Student: What is the starting design, and how does it sit on its target?

Tutor: It is a 64-residue minibinder against the ribosomal processing cysteine protease Prp from endosymbiont GvMRE of Glomus versiforme. Every structure and binding outcome here is a computer prediction, not a measurement.

Student: These are the sequences I have.

Target: MIKVFYRLHENKKQFKYIKIQGHANSAPKGKDLVCAGISAIVNGVINFLQENYAEFCQISVLPAEIIINCSASNNKNLQLCLQMFFFQLKNVALSYPQYFQFFEKSGNLGNF

Starting binder: SPLFDILFSGYTEKTTRNLLLNTLSRLRDEAKAGDKEAAAYFREYLQMAKDNGFTDVYEKFKGQ

The predicted pose of the binder on its target:
Amino acid sequence: MIKVFYRLHENKKQFKYIKIQGHANSAPKGKDLVCAGISAIVNGVINFLQENYAEFCQISVLPAEIIINCSASNNKNLQLCLQMFFFQLKNVALSYPQYFQFFEKSGNLGNF
Amino acid sequence: SPLFDILFSGYTEKTTRNLLLNTLSRLRDEAKAGDKEAAAYFREYLQMAKDNGFTDVYEKFKGQ
Repeated sequence: MIKVFYRLHENKKQFKYIKIQGHANSAPKGKDLVCAGISAIVNGVINFLQENYAEFCQISVLPAEIIINCSASNNKNLQLCLQMFFFQLKNVALSYPQYFQFFEKSGNLGNF
Repeated sequence: SPLFDILFSGYTEKTTRNLLLNTLSRLRDEAKAGDKEAAAYFREYLQMAKDNGFTDVYEKFKGQ
């Protein structure tokens, strides 16, 4: 199960943070393809953000948990990258809905 | 370390340094708030930084 937690800025369009849990533990052959696809998407966005936008976001990586915290910035180009990233996650979930749960968080949740 | 390779093998050195810095900062704050799992991860990540050539990261967080 891949769980995607996210919080939006007041404009309800831009991300304050995105958290992904359960990344990389798929056992079945079909699950392996979903996890491989998600891993490629996640690794790509992390490399790009840390190379180009490290001052605008803080990314933490634990076993089976990744957090992208961009609560301190509304940089337009960063947000476009996060919107594309989120779209890619949603697109995979359209094909494999049983492996994903998406949770919008409001208020001061336990994250930065 | 096997954990280091699992977590960071897909990233550049610049990305790995930033991920270590951010993750250690988060784990330190969570450990100070009483999270015992975060305290254990903090010590493990600090050791990984030292063992894998990120001495600047290790020196920043040692003793915290």

Which parts meet?

Tutor: The binder's loop residues G10, Y11 and T12 lie against a target helix bearing N43, I46, N47 and E51. The binder's first helix runs on along the target strand from Q58 to L62, while Y41 and Y45 in its second helix meet the stretch from V61 to P63.

Student: What does Y11N+N22M do to the binder?

Tutor: It ranks far worse, with no reliable placement on the target. Y11 hydrogen-bonds to the target's N43 and rests against I46 and N47, while N22 bonds to the backbone of I59. Asparagine lacks the ring and methionine lacks the amide, but either change could be responsible.

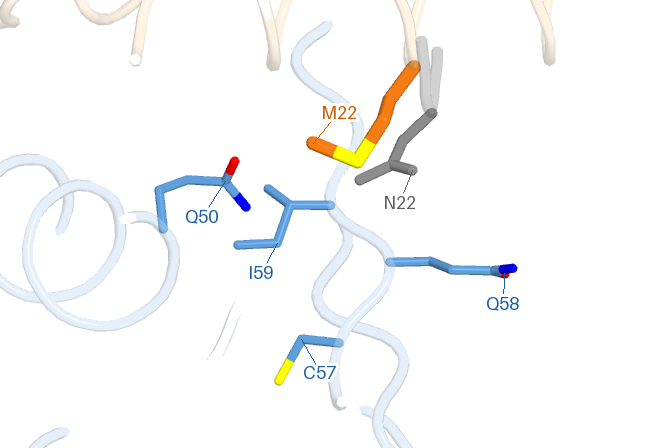
N22M near the target's Q58 and I59, with the old side chain gray, the new one orange and target residues blue. In every panel, a dashed line is a polar contact in that particular model; the text follows the consensus of the predictions, so the two can differ.

Student: And L27P?

Tutor: That also ranks far worse, and the binding mode becomes uncertain. L27, in the first helix, leans on the target's L62. Proline shortens that hydrophobic side chain and probably disturbs the helix too.

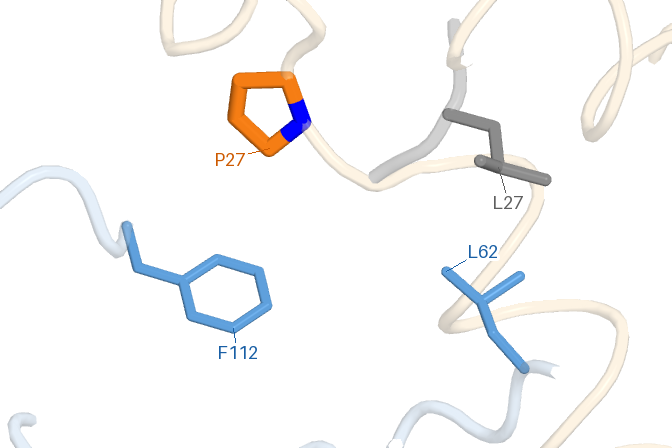
L27P, laid onto the parent's pose, near the target's L62 and F112.

Student: What about R26W, next door?

Tutor: The mutant ranks far worse and has no convincing docked position. R26 hydrogen-bonds to the target's S60 and forms a salt bridge with E65. Tryptophan is bulky and uncharged, so it cannot replace that bridge.

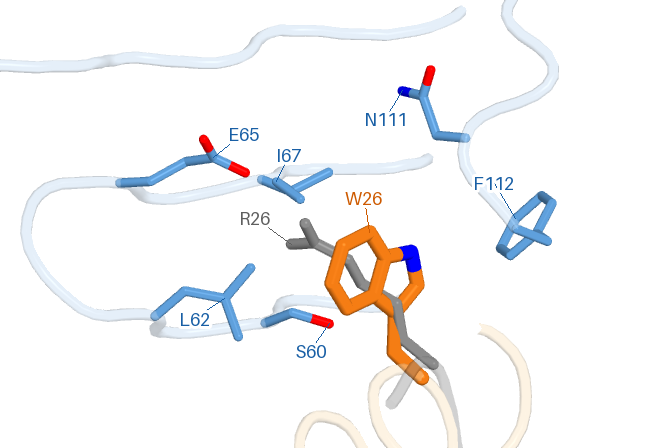
R26W near the target's S60, L62 and E65.

Student: How does N18Y+T23L fare?

Tutor: Far worse than the parent, with no trustworthy complex. Both sit in the first helix, where N18 hydrogen-bonds to the target's Q50, and T23 touches S60 and L62 and bonds to the V61 backbone. Leucine has no hydroxyl to offer and tyrosine is much larger than asparagine, so both are suspects.

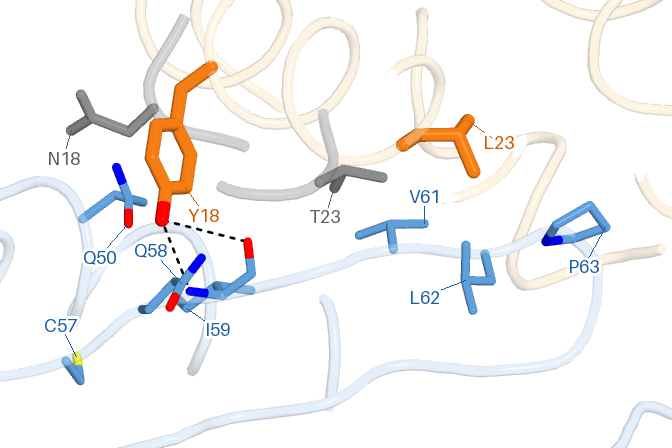
N18Y and T23L near the target's Q50, I59 and V61.

Student: What happens with R26E?

Tutor: It ranks far worse, again without a dependable placement. A negative charge replaces the positive one that pairs with the target's E65, plausibly turning attraction into repulsion. Together with tryptophan, this suggests arginine's charge and reach matter.

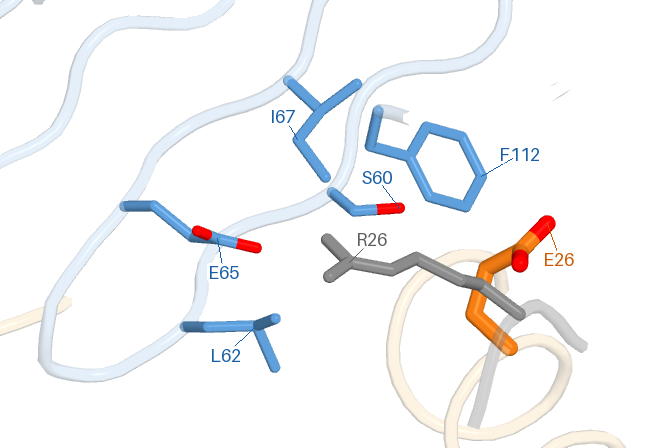
R26E near the target's S60 and E65.

Student: And T12N+T23L?

Tutor: This pair ranks far worse, and how it would sit is unresolved. In the parent, T12 hydrogen-bonds to the target's E51 and, through its backbone, to N47. T23L again removes the hydroxyl beside V61, though it is never tried alone.

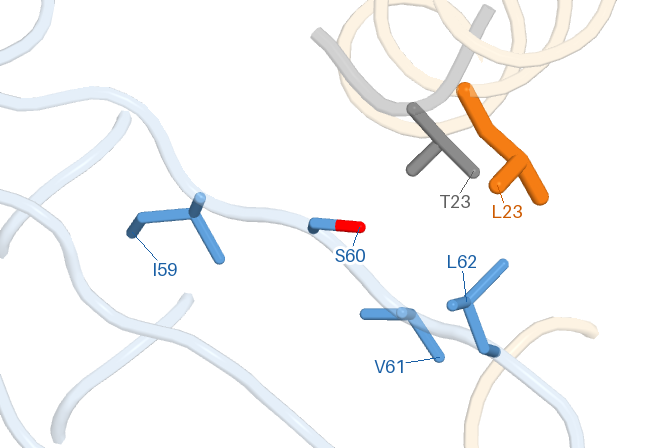
T23L near the target's S60, V61 and L62.

Student: What does R26E+Y41F give?

Tutor: A far worse ranking and no clear binding mode. Y41 rests on the target's P63, and phenylalanine keeps its ring. Since R26E does this much harm by itself, we learn little about the tyrosine's hydroxyl.

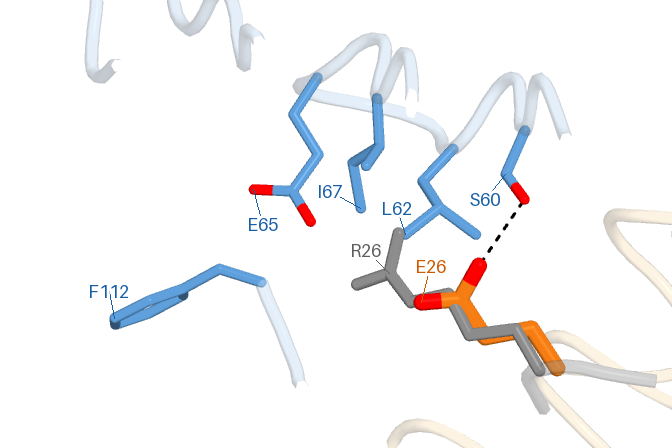
R26E near the target's S60, L62 and E65.

Student: How about L3M+E13P?

Tutor: It ranks better and becomes the parent. L3, in the opening loop, only grazes the target's P63, whereas the longer, flexible methionine settles against it. Position 13 makes no lasting target contact before or after, but proline often suits the start of a helix and may steady this one. Either could supply the gain.

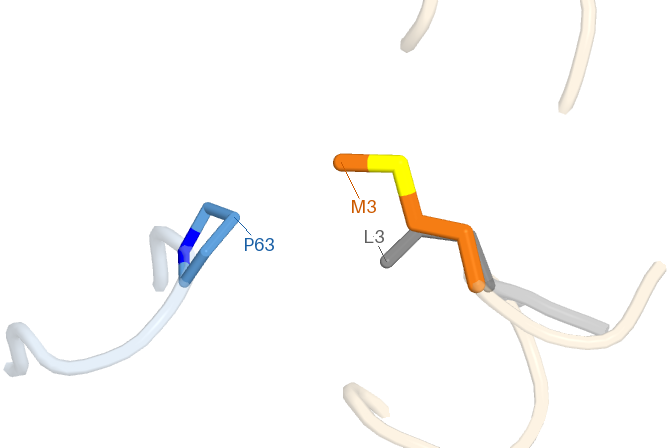
L3M beside the target's P63.

Student: What does Y45R do?

Tutor: It ranks far worse, leaving the binder without a credible placement. Y45 hydrogen-bonds to the backbone of the target's V61 and lies against L62. Arginine can donate hydrogen bonds, but a flexible, charged chain is probably a poor substitute for a ring beside leucine.

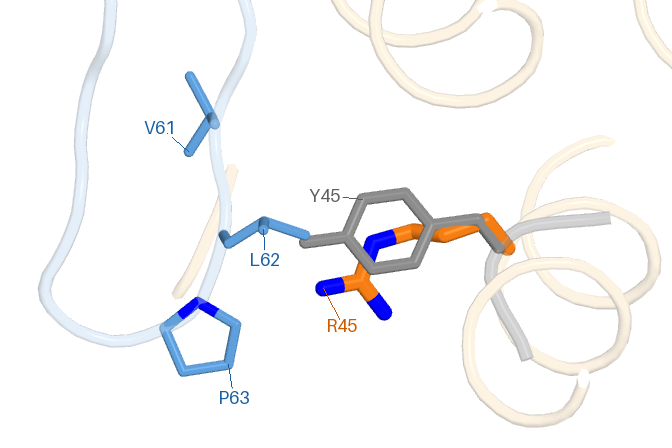
Y45R near the target's V61, L62 and P63.

Student: And K14Y+N18Y?

Tutor: The ranking is far worse. In the first helix, Y14 presses on the target's Q50 and E51, which lysine only brushes. Y18 touches Q50 but lacks asparagine's hydrogen bond, and Y41 loses contact with L62. Added bulk may be poor compensation on this polar patch, though the changes cannot be separated.

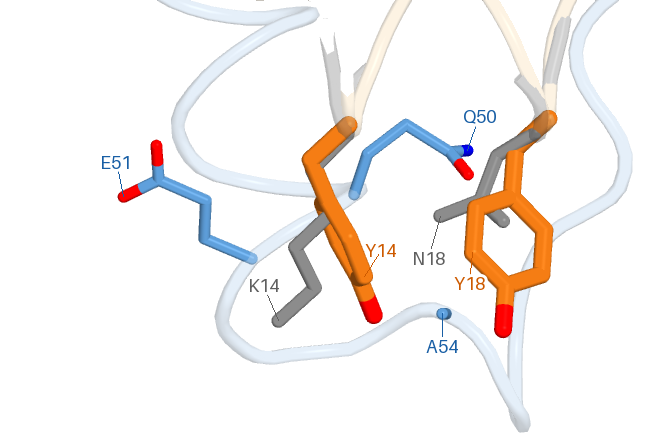
K14Y and N18Y near the target's Q50, E51 and A54.

Student: What about T12Y+T23Q?

Tutor: That mutant ranks far worse, with no firm prediction of where it sits. The threonines that hydrogen-bond to the target's E51 and V61 both give way to larger residues. Both replacements are polar, so size and geometry may matter at one or both sites.

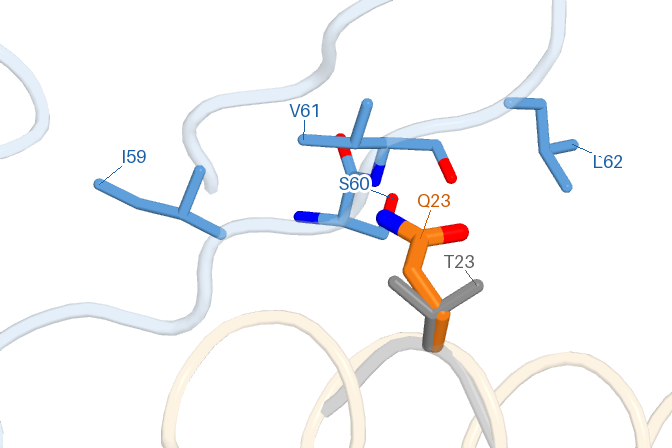
T23Q, laid onto the parent's pose, near the target's S60, V61 and L62.

Student: How does F8N+N22T do?

Tutor: It ranks better, so both changes carry forward. F8 in the loop hardly reaches the target's V61, and N8 has no steady contact. T22 gives up asparagine's bond to the I59 backbone but nestles against both Q58 and I59. The opening loop also shifts: M3 leaves P63 for the target's I2 and G22, P2 takes up P63, and L7 leaves L62 and P63. That rearrangement may help, but neither change earns sole credit.

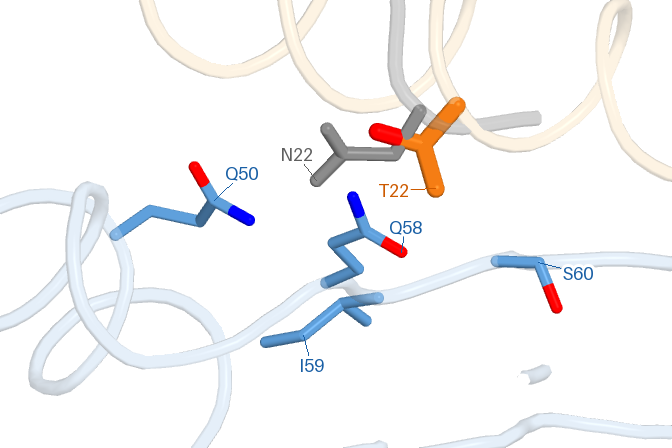
N22T near the target's Q58, I59 and S60.

Student: What happens with L27A?

Tutor: It ranks far worse. Alanine no longer reaches the target's L62, and a new contact between T22 and the target's S60 does not compensate. Alanine suits helices, so lost hydrophobic packing is the likely cause, and may contribute with proline too.

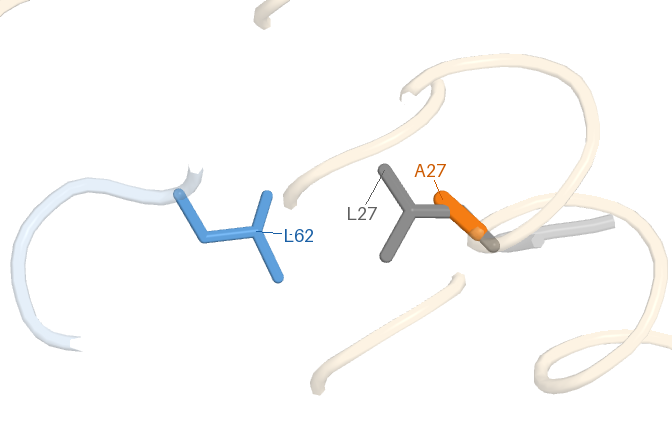
L27A beside the target's L62.

Student: And D56E?

Tutor: It ranks about the same, and the parent stays. This third-helix position keeps its charge and has no stable target contact with either residue.

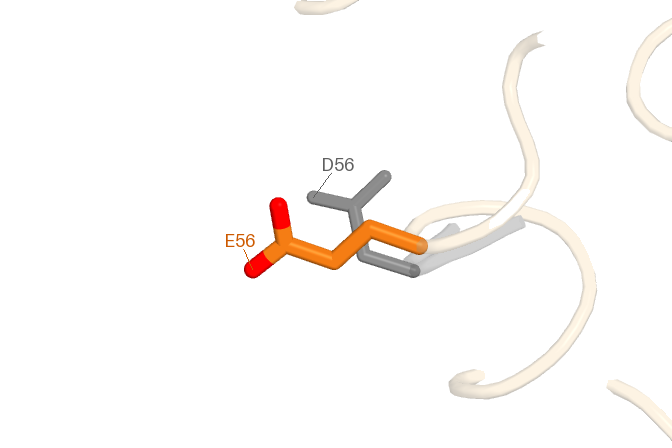
D56E, with no target residue close enough to draw.

Student: What does G10N do?

Tutor: The mutant ranks better and takes over as parent. G10 is only marginally in touch with the target's N47, whereas N10 hydrogen-bonds to it through its backbone. Replacing flexible glycine may steady the loop. T22 also gains contact with S60, but S9 loses its bond to N43, T23 its packing on L62 and Y45 its packing on V61, so contacts only partly explain the gain.

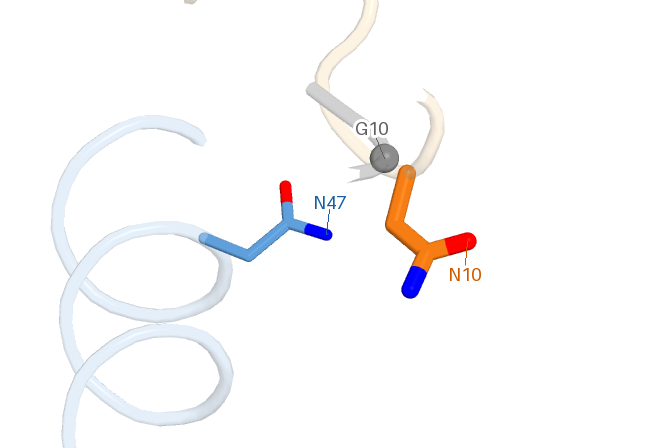
G10N beside the target's N47.

Student: How about L27I+Y45K?

Tutor: It ranks far worse. I27 still touches the target's L62, but K45 loses tyrosine's hold on V61 and L62. P2 and M3 also lose contacts with P63, and M3 its bond to S39, despite gains for Y11, T12 and K14 along the target helix. Given Y45R, lysine is the likelier cause, although isoleucine is not cleared.

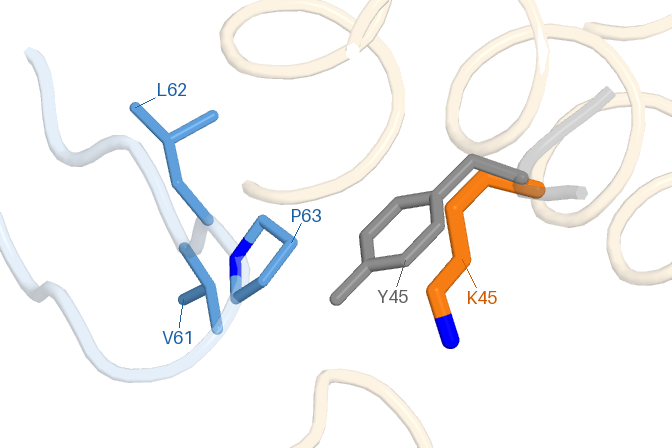
Y45K near the target's V61, L62 and P63.

Student: So which design comes out best?

Tutor: The one carrying L3M+F8N+G10N+E13P+N22T. It ranks far better than the start, with a confidently predicted interface.

Final binder: SPMFDILNSNYTPKTTRNLLLTTLSRLRDEAKAGDKEAAAYFREYLQMAKDNGFTDVYEKFKGQ

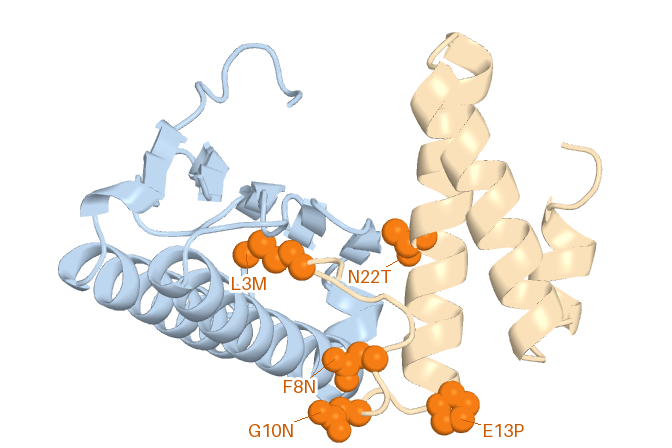
The final complex, with the target pale blue, the binder pale orange and side chains that differ from the start as orange spheres.

Student: What does this target want from a binder?

Tutor: The predictions favor a mix of hydrophobic packing and polar bonds along its strand. The clearest evidence is for binder R26, a long positive side chain reaching S60 and E65; L27, a hydrophobe big enough to meet L62; and Y45, a ring on L62 with a hydroxyl for the V61 backbone. Small threonines at 22 and 23 also fit there, though they are tested only in paired changes.

Against the target helix, the favored loop has N10 bonding to N47, Y11 to N43 and T12 to E51. The final model also tucks binder M3 against I2, C35 and I38, F4 against I20, V42 and I66, and L19 between I46 and I59, suggesting hydrophobic side chains there, although F4 and L19 are never varied.

The predictions argue against tryptophan or glutamate at 26, proline or alanine at 27, and positive side chains at 45. Less certainly, they disfavor shrinking Y11 or adding bulk at 12, 14, 18 and 23.